# Substitutions in a nanobody against the Ras-associating domain of RIN1

The surface covered by this nanobody lay mostly on the β-strands of the Ras-associating domain of human Ras and Rab interactor 1 (RIN1). It offered a mixture of nonpolar side chains, positive charges and backbone groups available for hydrogen bonding. All structures and binding effects described here came from computational prediction, and none was measured.

Target sequence: FQHLLRVAYQDPSSGCTSKTLAVPPEASIATLNQLCATKFRVTQPNTFGLFLYKEQGYHRLPPGALAHRLPTTGYLVYRRAEW

Starting nanobody: QVQLQESGGGLVQPGSSLRLSCAASGFTFSDYDMHWVRQAPGKGPEWVSIIDDEGSDINYATSVKGRFSISRDNPSKTLYLQMNSLRPEDSAVYYCAREPPDDEFISTPEFFMRYRGQGTQVTVSS

Numbering runs sequentially along each chain, without an antibody numbering scheme. At the start, the binder's CDR3 lay against target L4, R6, T17, S18, T20 and Y75, while its framework touched target L4 and A22. Acidic residues in CDR1 and CDR2 paired with target K19, K39 and R41. Each candidate was built from, and compared with, the best design so far, called the template.

## E54G

Binder E54, in CDR2, formed a salt bridge with target R41. Replacing it with glycine was predicted to be harmless but brought no gain, so the template stayed.

G54 had no steady target contact. Elsewhere, binder P45, T108 and P109 met target F1, and binder E104 lost its backbone hydrogen bond to target R6. The salt bridge may have been worth little, as is common when water competes for the charges.

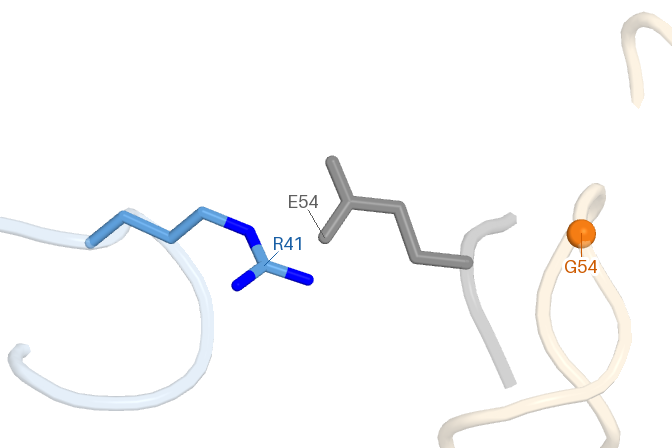
E54G is shown beside target R41, with the old side chain in gray, the new residue in orange and the target in blue. The close-ups each come from a single predicted structure, whose polar contacts are dashed; the description keeps to bonds found in a majority of the models.

## I106T+T108V+P109A

In CDR3, binder I106 only grazed target R6, while binder T108 and P109 had no steady partners. Predicted affinity increased slightly with these substitutions, and the candidate became the template.

V108 now rested against target L4, whereas T106 still grazed target R6 and A109 had no steady contact. Valine resembles threonine in shape but carries a methyl in place of the hydroxyl, which suits a leucine neighbor. That could explain the gain, although none of the substitutions was tested alone.

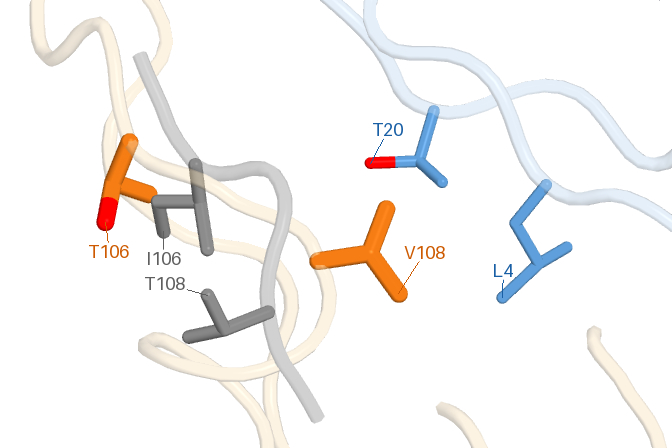
T108V and I106T are shown with target L4 and T20.

## M113P

Binder M113, late in CDR3, made no consistent contact with the target. With proline there, predicted affinity was essentially unchanged, and methionine was kept.

P113 brushed target L4, and the pose shifted. Binder V108 and A109 gained backbone hydrogen bonds with target G74 and T72, respectively, but binder D33 lost target K19 and binder W47 left target Q2 and A22. Proline restricts the backbone, and here it may have exchanged one set of contacts for another of similar value.

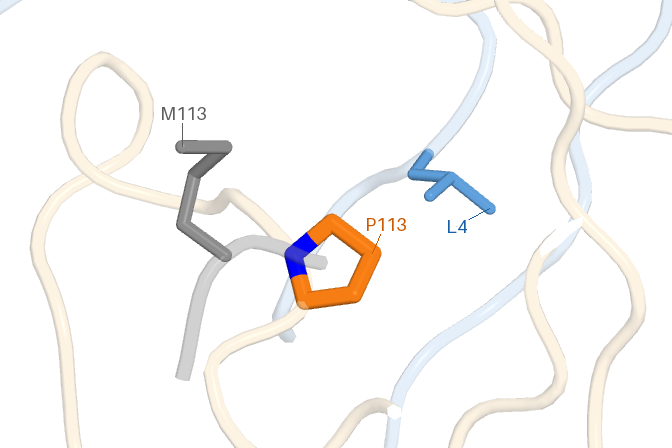
M113P is shown near target L4, with the old binder laid onto the new pose.

## D57N

In the template, CDR2 residue D57 made only marginal contact with target K39. Its neutral counterpart, asparagine, was predicted to diminish binding and was not carried forward.

N57 had no steady partner, and the salt bridges from binder D33 to target K19 and from binder E54 to target R41 disappeared. The framework gained contacts with target H3 and P25. A negative charge may have helped hold this side of the nanobody near the basic patch, since electrostatic attraction does not require close contact.

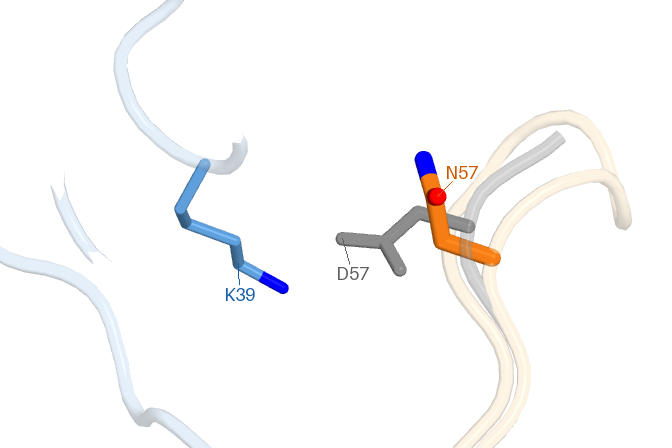
D57N is shown with target K39.

## E99D

Binder E99, at the start of CDR3, formed a salt bridge with target R6. It also lay against target T20, hydrogen bonding to its side chain and backbone. The aspartate candidate outperformed the template in silico and replaced it.

D99 kept the salt bridge and the bond to the target T20 side chain, but gave up the backbone bond and the packing. Binder H35 also eased away from target T20, while binder V108 gained target L5. Aspartate is one methylene shorter, so it may have preserved the useful polar interactions with less flexibility to lose on binding.

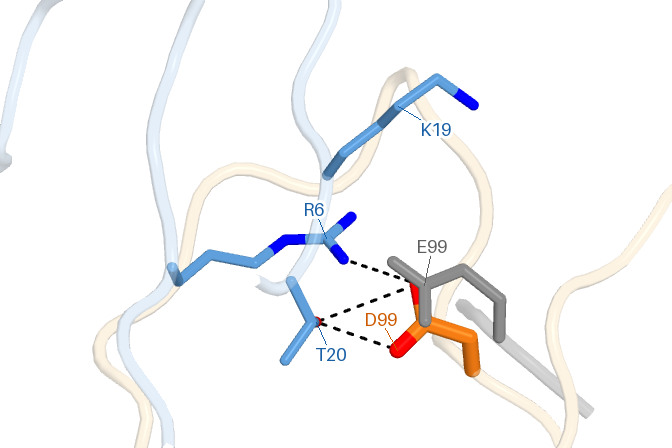
E99D is shown among target R6, K19 and T20.

## H35Q+P101E+F112I

Binder H35, in CDR1, lightly touched target L4 and T20. In CDR3, the P101 backbone hydrogen bonded to target R6, and binder F112 leaned on target L4. Together the substitutions were predicted to be harmful, and they were dropped.

Q35 and E101 kept their predecessors' contacts, but I112 no longer engaged the target. Binder E104 lost its bond to target R6, and the salt bridges around target K39 and R41 were reshuffled. Losing proline's rigidity or phenylalanine's reach could have mattered, but the effects could not be separated.

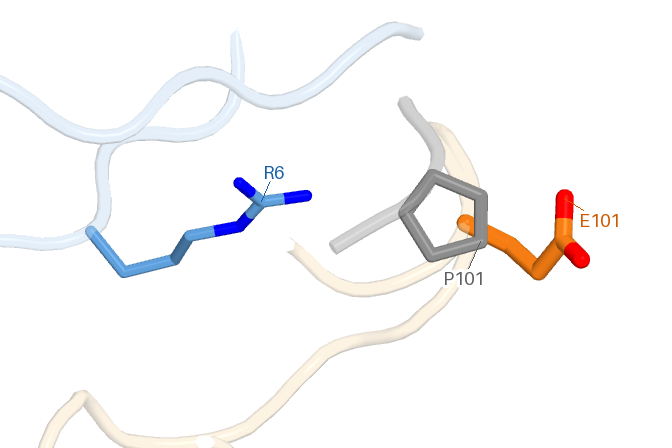
P101E is shown next to target R6.

## D99H+D102S+F105Y

All of these positions lay in CDR3. Binder D99 engaged target R6 and T20, and binder D102 touched target T17 and hydrogen bonded to target S18. Binder F105 covered target A8, C16, T17, S18 and Y75. Predicted affinity decreased sharply, and the template was retained.

The candidate could not be placed reliably on the target, so its contacts offered no explanation. On chemical grounds, removing negative charges near a basic surface and adding a hydroxyl to a packed ring could each have been costly.

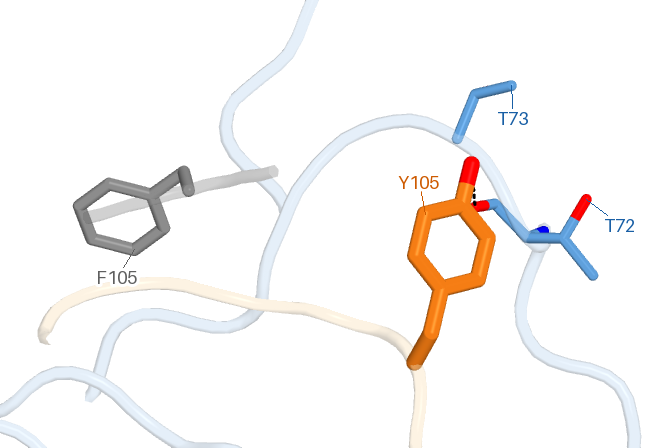
F105Y is shown with target T72 and T73, with the old binder superimposed on the new pose.

## F112L

Here the CDR3 residue F112, which touched target L4, was changed on its own. The leucine candidate performed about as well as the template in silico and was not adopted.

L112 contacted target F1 instead, as did binder W47, while binder E104 lost backbone bonds to target R6 and S18. An aromatic ring therefore seemed dispensable at this position, perhaps provided that its replacement still found a nonpolar partner, as the earlier isoleucine had not.

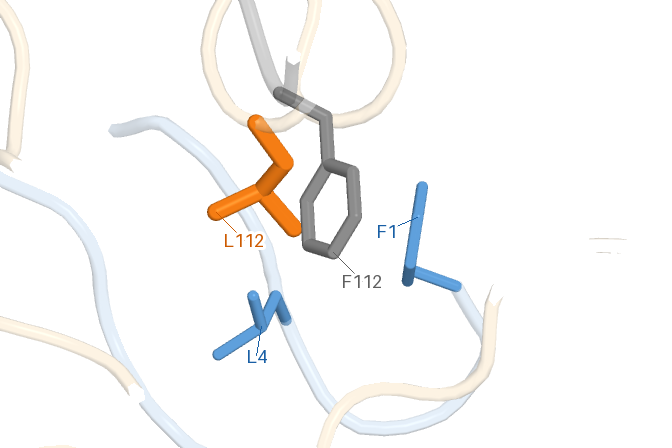
F112L is shown with target F1 and L4.

## E54R+F105W+V108T

Binder E54 paired with target R41, binder F105 occupied the patch around target A8 and Y75, and binder V108 lay along target L4, L5 and R6. This combination slightly underperformed in silico, leaving the template in place.

R54 sat against target R41, bringing like charges together. W105 touched target R6 and Y75 but left the rest of its patch, and T108 kept only target L4. Charge repulsion, an oversized ring and a more polar residue at position 108 were all plausible costs, although their combined effect was small.

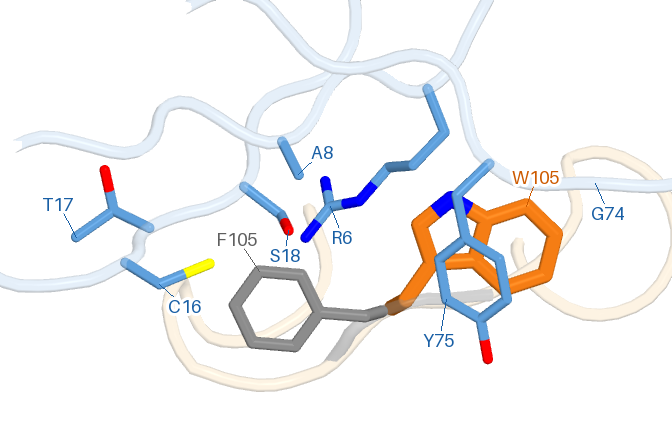
F105W is shown with target R6, A8, C16, T17, S18, G74 and Y75.

## F105L

The ring of binder F105 spanned target A8, C16, T17, S18 and Y75. Substituting leucine decreased predicted affinity, so phenylalanine stayed.

L105 reached only target Y75, and binder D102 lost a hydrogen bond to target S18. Leucine is hydrophobic too, which suggested that shape mattered: a broad, flat ring could cover several strand residues that a smaller, branched side chain could not. Tryptophan had also covered less of this patch, so size alone was probably not the requirement.

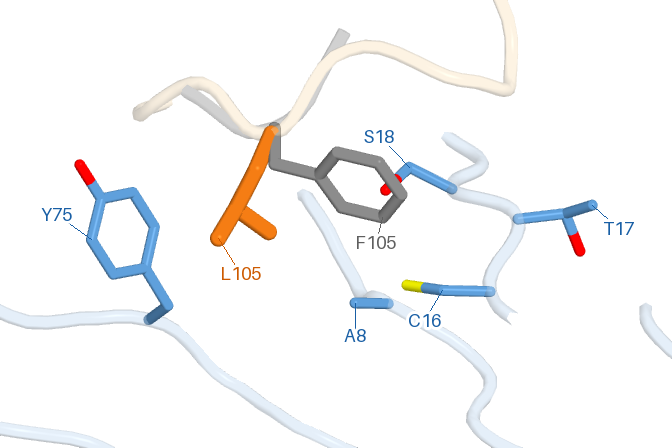
F105L is shown against target A8, C16, T17, S18 and Y75.

## V108M

Binder V108 nestled against target L4, L5 and R6. Methionine at this CDR3 position was predicted to diminish binding, and the template did not change.

M108 kept target L5 and R6 but lost target L4. Binder F105 also came away from target A8, although other contacts appeared, including binder T106 with target Y75. Compact valine probably fitted this site better than a long, flexible chain. A preference for a small nonpolar residue would also agree with both earlier exchanges between threonine and valine.

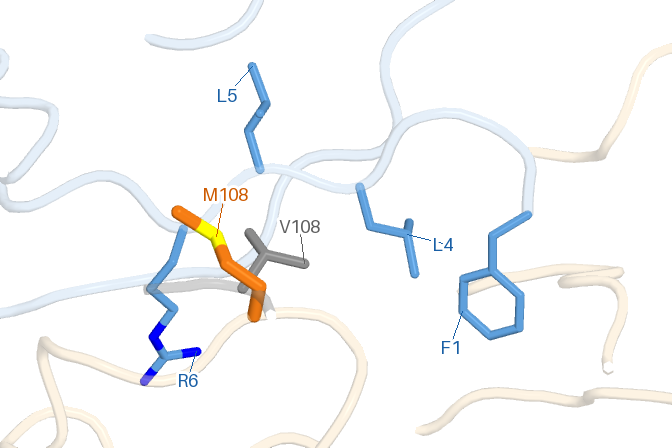
V108M is shown alongside target F1, L4, L5 and R6.

## S107N

Binder S107, in CDR3, just reached target T72 in a loop beside the strands. Asparagine was predicted to boost binding, and this candidate became the template.

N107 lay against target T72 and T73 and hydrogen bonded to the backbone of the latter. Binder F105 gained target Y53 and V77, and binder E110 formed a hydrogen bond with target Y75. The longer amide side chain may have anchored CDR3 to the loop and helped seat its neighbors. This apparently outweighed the loss of salt bridges from binder D33 and E54 to target K39 and R41.

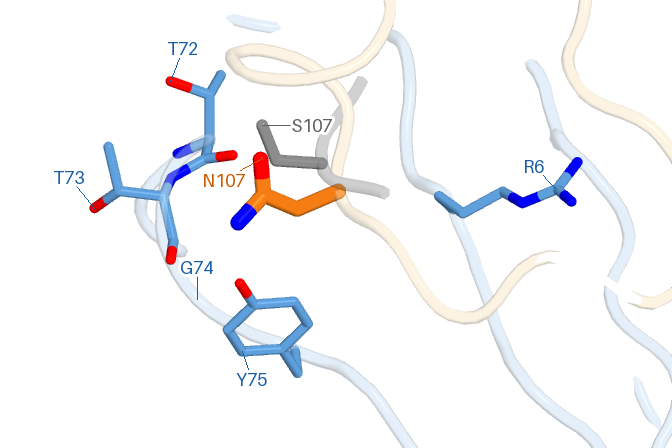
S107N is shown with target R6, T72, T73, G74 and Y75.

## N59I

Binder N59, in CDR2, rested on target A22. Isoleucine left predicted affinity about level and was not kept.

I59 touched the same alanine, and binder S63 gained contact with target F1. The small alanine side chain may have offered too little surface to reward a more hydrophobic partner.

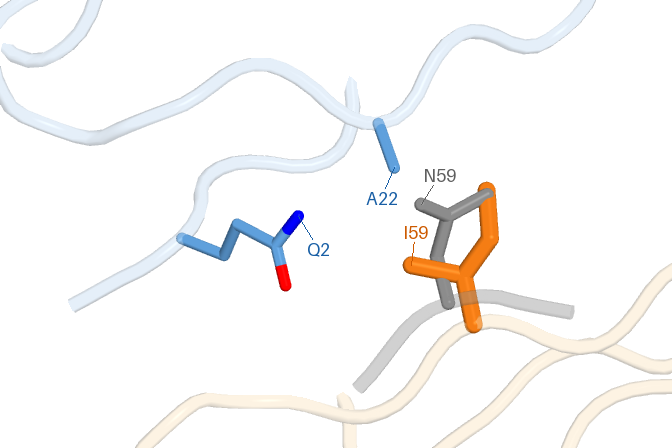
N59I is shown near target Q2 and A22.

## N59W

Binder N59, still against target A22, was next replaced by tryptophan. The substitution was predicted to be harmless without being helpful, so asparagine remained.

W59 also contacted target A22. Elsewhere, binder N107 switched its hydrogen bond from the backbone of target T73 to that of T72, and binder F112 left target L4. With asparagine, isoleucine and tryptophan all faring alike, position 59 probably sat at a tolerant edge of the interface.

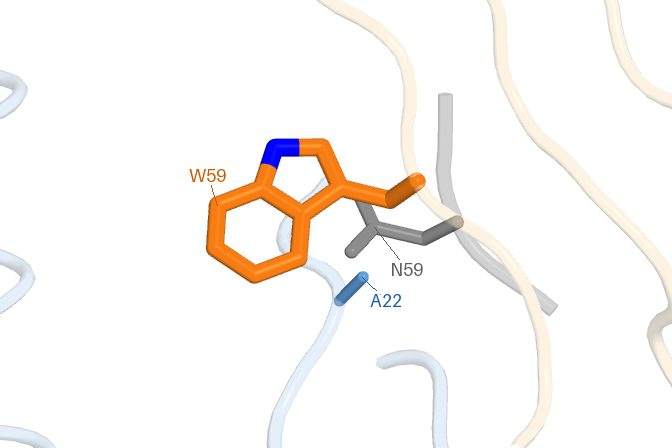
N59W is shown beside target A22.

## The final design and what the predictions favored

The best design overall carried E99D+I106T+S107N+T108V+P109A. It far outperformed the starting nanobody in silico, although its interface was predicted with only moderate confidence.

Final nanobody: QVQLQESGGGLVQPGSSLRLSCAASGFTFSDYDMHWVRQAPGKGPEWVSIIDDEGSDINYATSVKGRFSISRDNPSKTLYLQMNSLRPEDSAVYYCARDPPDDEFTNVAEFFMRYRGQGTQVTVSS

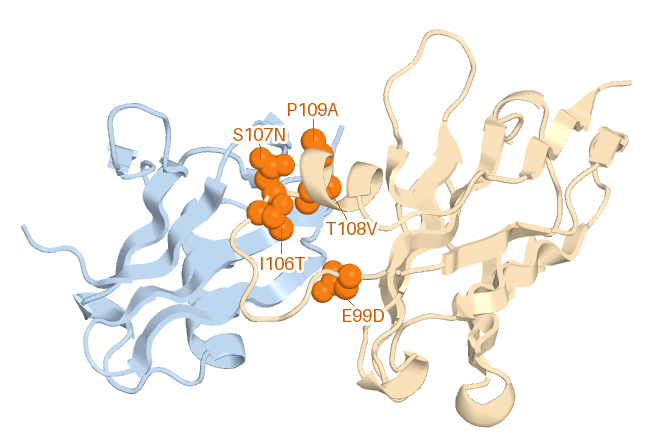
The whole final complex is shown with the target in pale blue, the binder in pale orange and the side chains that differ from the start as orange spheres.

The predictions favored an interface carried by CDR3. Its polar part used a short acidic residue at binder position 99 against target R6 and T20, supported by backbone hydrogen bonds from binder P101, D102 and E104 to target R6 or S18. Its nonpolar part did best with phenylalanine at binder position 105, over target A8, Y53, Y75 and V77, and compact valine at binder position 108, beside target L4 and L5. Asparagine at binder position 107 extended the interface to target T72 and T73, where binder A109 also made contact.

Binder positions 54, 59, 112 and 113 tolerated the single substitutions tried, without benefit. The predictions argued against neutralizing binder D57, shrinking F105 to leucine or lengthening V108 to methionine, and most strongly against the combined substitution D99H+D102S+F105Y in the core of the interface.